# Tuning a nanobody against E285

The target is the bacterial protein E285: MNGIKALAASLNDLHQQMVLAYTPIVQDIIQSGSQDVQEIEHTLDHLLTCAGHPQGLLLFKSLCRHYYGIDPAAAAQHVHFYREWYEDQESEVRRSG

The starting nanobody is: QVQLQESGGGLVQAGGSLRLSCAASGSDFTPDIMGWYRQAPGKLRELVAAISSGGKPYYADSVKGRFTISRDNAKNTVYLQMNSLKAEDTAVYYCNAQRTPGDDIYLYWGQGTQVTVSS

Computed backbone of the complex, before any changes:
């Protein structure tokens, strides 16, 4: 019981730390108009792990929007990964609730 | 228009202390996050500390136990108390404020203040 709460709080803190760390990275990519696909994809992969956090989702969406201007098919693939990981879980919760 | 005004940077000996302050002006809103990032030459900008409007702090591992972040929401001001300073803390420190209405992220940055820790 207490171990589960402590683990959940630690994971939330880890996700918040990731969000804070990646905020300037995402801003720099977007503001510079970067077309560095390797950096963008790497950043999206990391953001996916914290996209359950509301601010992580905002960063992920913003970078996907930028990436759509470069490679729409690749950007759509990342949106698909998000939906598989998070929205299927949300749909199951709504059905059981 | 939001403007961030920083103060408190400077030169200090290793083991010393500094207190940074940053006030957000030109807005009638409370930022969701305020905090500090730093960048040393040849390195990436990294999180130092941040604090939510509810007062929950977050620290980089490298500063935990030495730095304390706090904020005064009425003044839209964030403070960073830096104790036991080390040479590796030498960097330009940037104040940051974040607002997230709906699906948007608005980021505001200060101009940066130099912190130099000498041995």
């Amino acid at each position: 019981m207490n171990g589960i709460k402590a683990l959940a709080a630690s994971l939330n803190d880890l996700h918040q730390q990731m969000v804070l760390a990646y905020t300037p990275i995402v801003q720099d990519i977007i503001q510079s108009g970067s077309q560095d696909v390797q950096e963008i994809e790497h950043t999206l992969d990391h953001l996916l792990t914290c996209a359950g956090h509301p601010q992580g989702l905002l960063l992920f969406k913003s970078l996907c929007r930028h990436y759509y201007g470069i490679d729409p098919a690749a950007a759509a693939q990342h949106v698909h990964f998000y939906r598989e990981w998070y929205e299927d879980q949300e749909s199951e919760v709504r059905r059981s609730g | 228009q939001v403007q961030l005004q920083e103060s408190g940077g400077g030169l200090v000996q290793a083991g010393g202390s500094l207190r940074l302050s940053c006030a957000a002006s030109g807005s009638d809103f409370t930022p969701d996050i305020m905090g500090w990032y730093r960048q040393a030459p040849g390195k990436l900008r990294e999180l130092v500390a941040a604090i939510s409007s509810g007062g929950k702090p977050y620290y980089a591992d490298s500063v935990k136990g030495r730095f304390t972040i706090s904020r005064d929401n009425a003044k839209n001001t964030v403070y960073l108390q830096m104790n036991s300073l080390k040479a590796e803390d030498t960097a330009v420190y940037y104040c940051n404020a974040q607002r997230t209405p709906g699906d948007d992220i608005y980021l505001y940055w200060g101009q940066g203040t130099q912190v130099t820790v000498s041995s």

The nanobody sits against a helical surface of the target. Binder Y37, L47, A50 and Y58 surround target L20, binder K56 forms a salt bridge with target D13, and CDR3 reaches from target T23 and Q27 to a second patch at Q55, L58 and L59. Numbering is sequential along each chain, not by an antibody scheme.

All structures and binding effects here are computed and would need checking at the bench. Each mutant is built on the current lead, initially the starting nanobody.

## The loops around target L20 and L58

The first mutant combines P31F, I33L and D103G. Binder P31 has no steady contact, I33 grazes target L20, and binder D103 grazes target L58 and K61. After these substitutions, the binder is predicted to show a large loss in affinity. No reliable binding geometry emerges, and such light original contacts do not explain why.

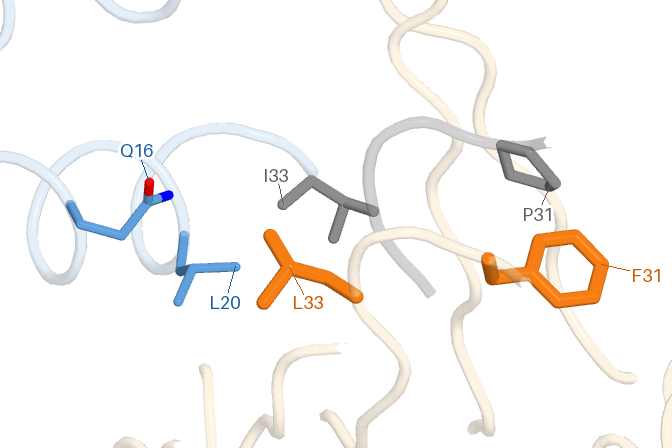
Binder I33L and P31F near target Q16 and L20, with old side chains gray, new ones orange and target residues blue. These views use one predicted model apiece and draw its polar contacts as dashes; the description keeps to bonds found in a majority of the models.

Y58R, T100S and L107Y replace residues resting on target Q16/L20, Q55/L58 and T23/Q27, respectively. Next to the current lead, this mutant is expected to bind far worse. Its placement is uncertain, but trading an aromatic ring for a charge beside target L20 may contribute.

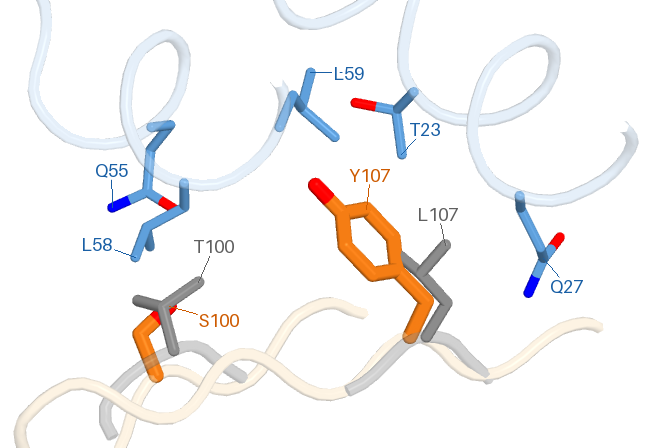
Binder L107Y and T100S overlaid on the lead's pose, near target T23, Q27, Q55 and L58.

Y59A and I105T alter a residue whose backbone hydrogen-bonds to target Q17 and one that lies against target L58 and L59. When the pair is modeled, the complex is strongly destabilized, with no dependable pose. Threonine plausibly covers those leucines less well than isoleucine.

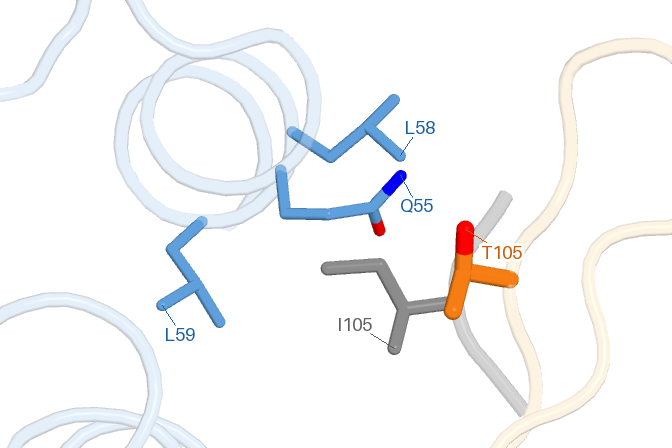
Binder I105T overlaid on the lead's pose, near target Q55, L58 and L59.

Y58T, T100E and I105W change the ring against target Q16 and L20 and two side chains meeting target L58. Basically, they push predicted binding sharply downward. The new contacts are unresolved, though lost aromatic surface, added charge or crowding could each matter.

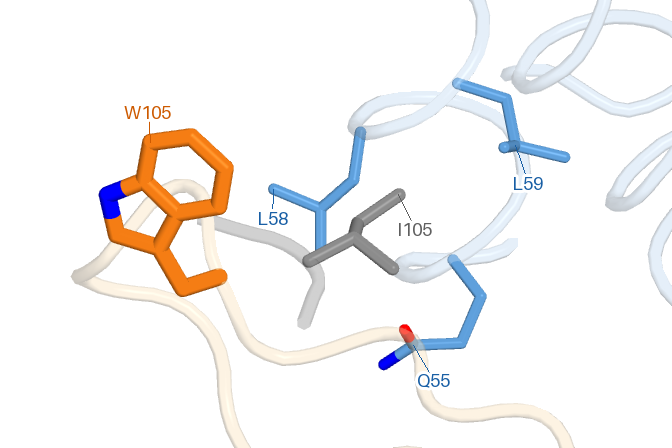
Binder I105W overlaid on the lead's pose, beside target Q55, L58 and L59.

A50D and D104T replace an alanine against target L20 and an aspartate skimming target L58. Relative to the current lead, they greatly weaken the computed association, leaving no clear pose. I suspect A50D, since burying a carboxylate against leucine is costly, but it is not tested alone.

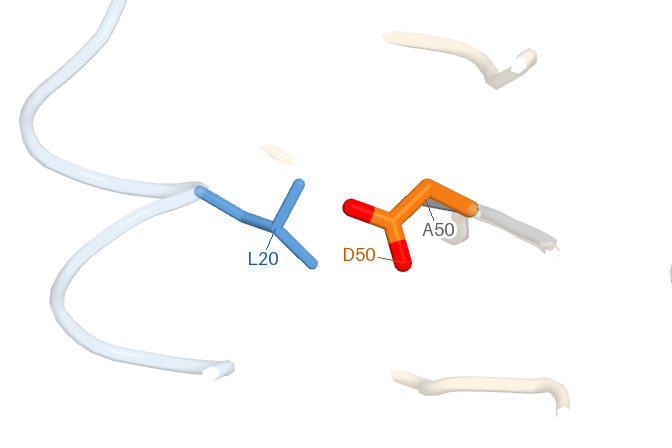
Binder A50D overlaid on the lead's pose, beside target L20.

K56Y and Y59T change the residues that pair with target D13 and hydrogen-bond to target Q17. Together they are predicted to be very detrimental to binding. The geometry is uncertain, but tyrosine cannot supply the salt bridge's positive charge, which may account for some of the loss.

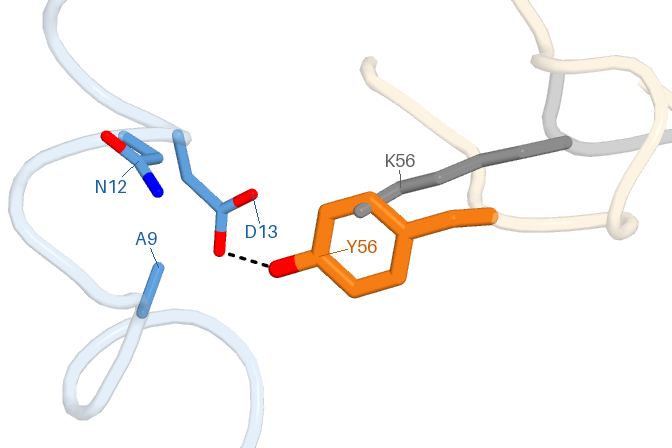
Binder K56Y near target A9, N12 and D13.

## Along CDR3

Y59F, T100S and D103E involve the backbone contact with target Q17, packing against target Q55/L58, and a glancing contact with target L58/K61. With these in place, the binder is expected to lose much of its affinity. It has no trustworthy pose, and the contacts offer no clear reason why such conservative substitutions cost so much.

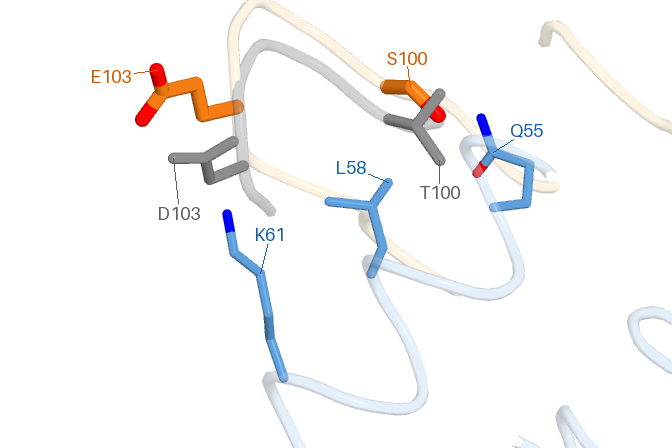
Binder T100S and D103E overlaid on the lead's pose, near target Q55, L58 and K61.

Q98L and T100N replace a glutamine brushing target L20 and T23 and the threonine against target Q55 and L58. Compared with the current lead, the modeled mutant binds far worse and cannot be placed reliably. An altered CDR3 shape is one possible cause.

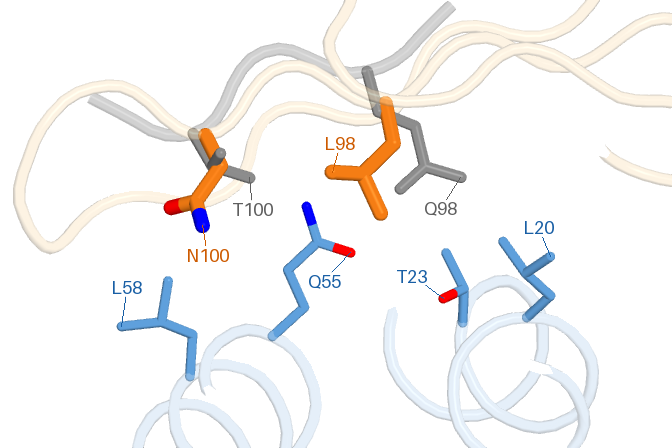
Binder T100N and Q98L with target L20, T23, Q55 and L58.

Y59D and L107P affect the backbone partner of target Q17 and the leucine against target T23 and Q27. The modeled complex is destabilized, plainly though less severely than in the preceding mutants. Its arrangement is unclear, but proline removes a backbone NH and may distort the end of CDR3.

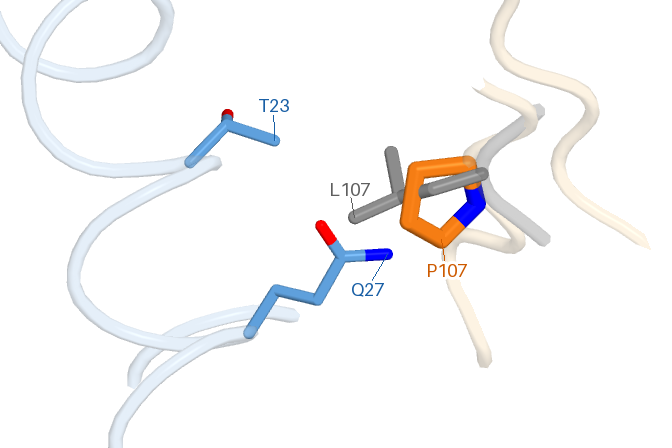
Binder L107P overlaid on the lead's pose, beside target T23 and Q27.

I33M, T100I and I105P change a light contact with target L20 and both residues packed against the target's Q55/L58/L59 patch. In short, they drive computed binding steeply down. No convincing pose results, perhaps because proline constrains the loop, though the other substitutions could share the blame.

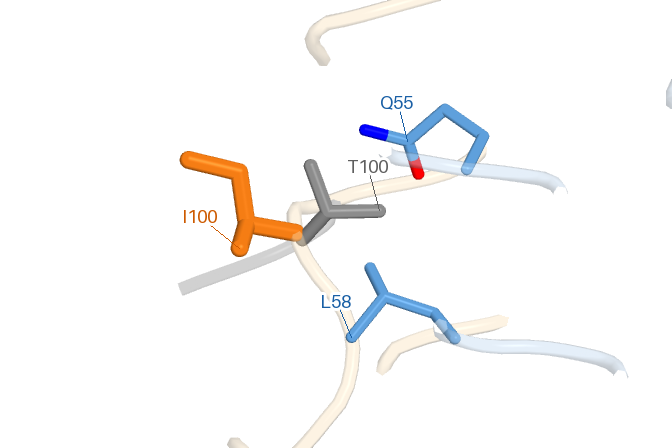
Binder T100I overlaid on the lead's pose, beside target Q55 and L58.

D103E and I105T revisit the aspartate skimming target L58/K61 and the isoleucine against target L58/L59. They greatly weaken the predicted association relative to the current lead, and the contacts are unresolved. Both I105T mutants fare badly, suggesting a preference for isoleucine, although neither isolates it.

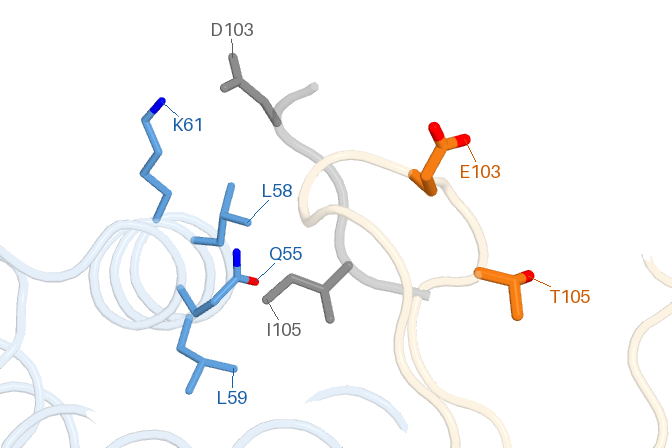
Binder I105T and D103E overlaid on the lead's pose, near target Q55, L58, L59 and K61.

P57I, R99Y and L107Y replace two residues without steady contacts and the leucine on target T23 and Q27. The combination is expected to be highly detrimental to binding and gives no settled geometry. Tyrosine may be too bulky at binder position 107, or the other two may reshape their loops.

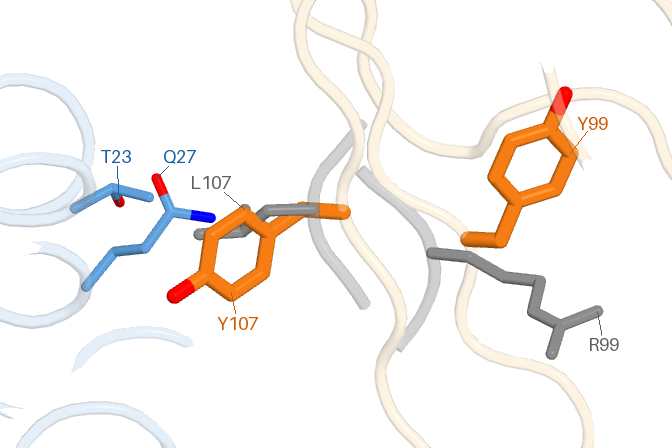
Binder L107Y and R99Y overlaid on the lead's pose, near target T23 and Q27.

## CDR2 beside target Q16

Y58W and Y59F keep both residues aromatic, where the first lies on target Q16 and L20 and the second bonds through its backbone to target Q17. After these substitutions, predicted affinity falls far below the current lead's. The new contacts are uncertain, but aromatic character alone seems insufficient here.

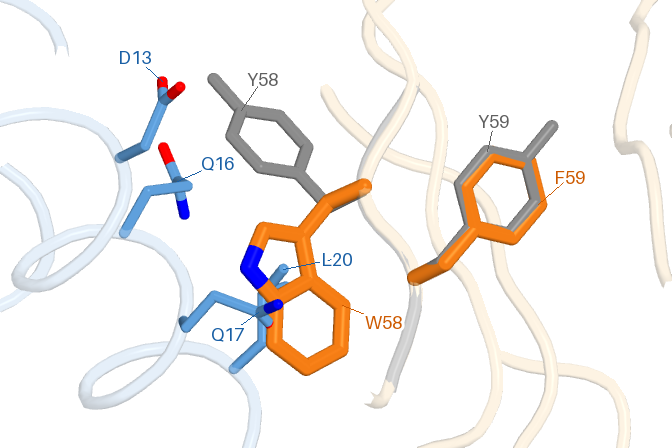
Binder Y58W and Y59F overlaid on the lead's pose, near target D13, Q16, Q17 and L20.

S52K and G54D put charges at two positions with no steady target contact. Next to the current lead, this mutant is predicted to bind better, and both substitutions carry forward. Binder K52 only grazes target Q16, while binder D54 has no lasting partner. Those contacts hardly explain the gain, which may come indirectly from loop shape or electrostatics.

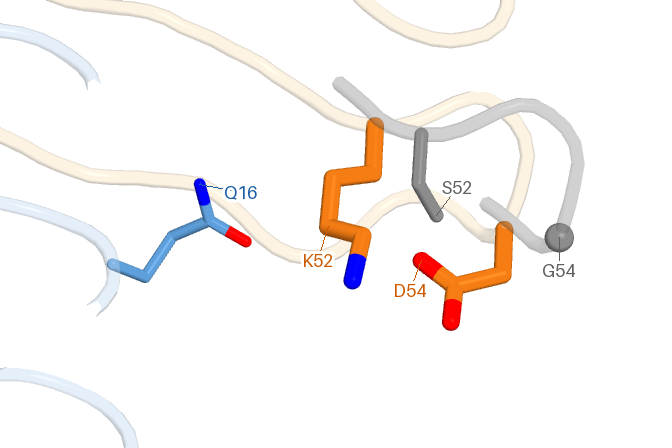
Binder S52K and G54D near target Q16.

## CDR3 beside target Q27

K52S, D104R and L107F change the lysine grazing target Q16, an aspartate brushing target Q55/L58, and the leucine on target T23/Q27. When they are modeled, the complex is greatly destabilized, so the current lead stays. Binder F107 keeps the leucine's partners and adds target L59, while binder R104 just reaches target L58. However, binder S52 has no steady contact, and I33 loses the packing against target L20 that it has in the lead. Undoing S52K or accommodating the larger ring may outweigh the added contact.

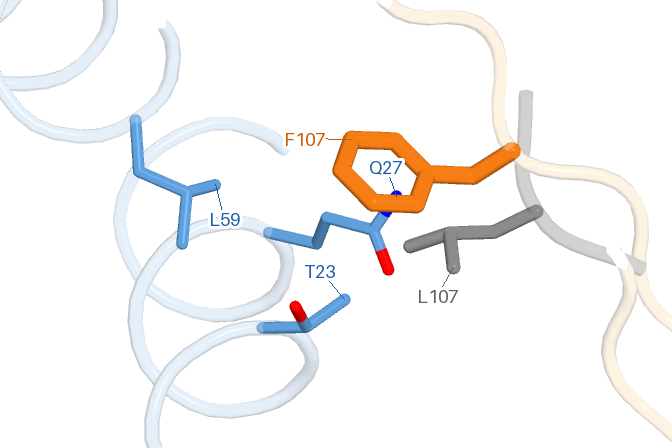
Binder L107F with target T23, Q27 and L59.

P57T, T100Q and L107T replace a proline without steady contacts, a threonine now resting on target Q55, and the leucine on target T23/Q27. Basically, they push predicted binding upward, and this mutant becomes the current lead. Binder T107 lies against target P24 and hydrogen-bonds to target Q27, whereas binder T57 and Q100 have no steady partners.

The pose also shifts. Binder Y37 gains a hydrogen bond to the backbone of target A21 and packing against target A21 and I25. Meanwhile, binder Y58 gives up packing with target D13 and Q16, and binder I105 leaves target L58. A small polar residue at 107 may let the framework settle closer, but no single substitution can take the credit.

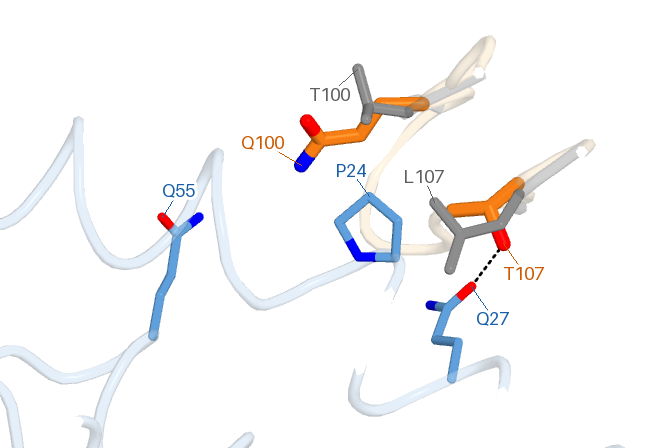
Binder L107T and T100Q near target P24, Q27 and Q55, with the old binder overlaid on the new pose.

## The whole interface

The best design carries S52K, G54D, P57T, T100Q and L107T. It is predicted to bind far better than the start, with moderate confidence in the modeled interface.

Its sequence is: QVQLQESGGGLVQAGGSLRLSCAASGSDFTPDIMGWYRQAPGKLRELVAAIKSDGKTYYADSVKGRFTISRDNAKNTVYLQMNSLKAEDTAVYYCNAQRQPGDDIYTYWGQGTQVTVSS

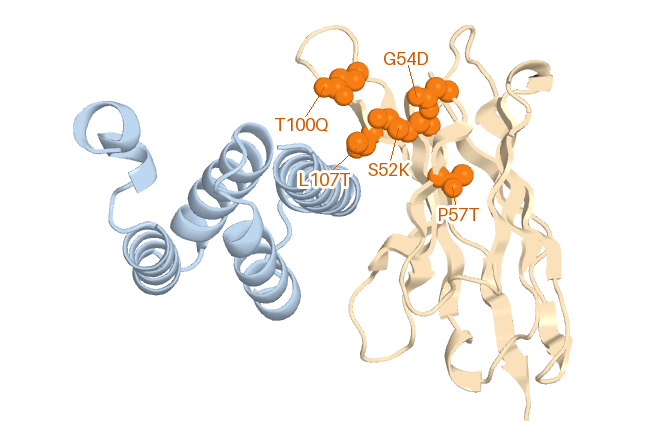
The final complex, with the target pale blue, the binder pale orange and side chains that differ from the start as orange spheres.

The predictions favor a binder that covers the target's helical L20, A21, P24 and I25 surface with nonpolar and aromatic side chains. Binder I33, Y37, L47, Y58 and W109 supply these, and Y37 also hydrogen-bonds to the target backbone. Positive charges flank this core, with binder K56 pairing with target D13, and binder R45 with target D28 and E39. Nearby, binder L44 rests against target Q38, E39 and H42. The framework positions are never varied, so their roles are inferred from the structure alone.

In CDR3, the favored design keeps I105 against target T23 and has a small hydrogen-bonding side chain at 107 for target Q27. Packing against target L58 appears dispensable in this pose. The predictions argue against a charge at binder position 50, replacing binder K56, Y58, Y59 or I105, and an aromatic ring or proline at 107. Each of those warnings comes from combined substitutions, so treat it as a tendency.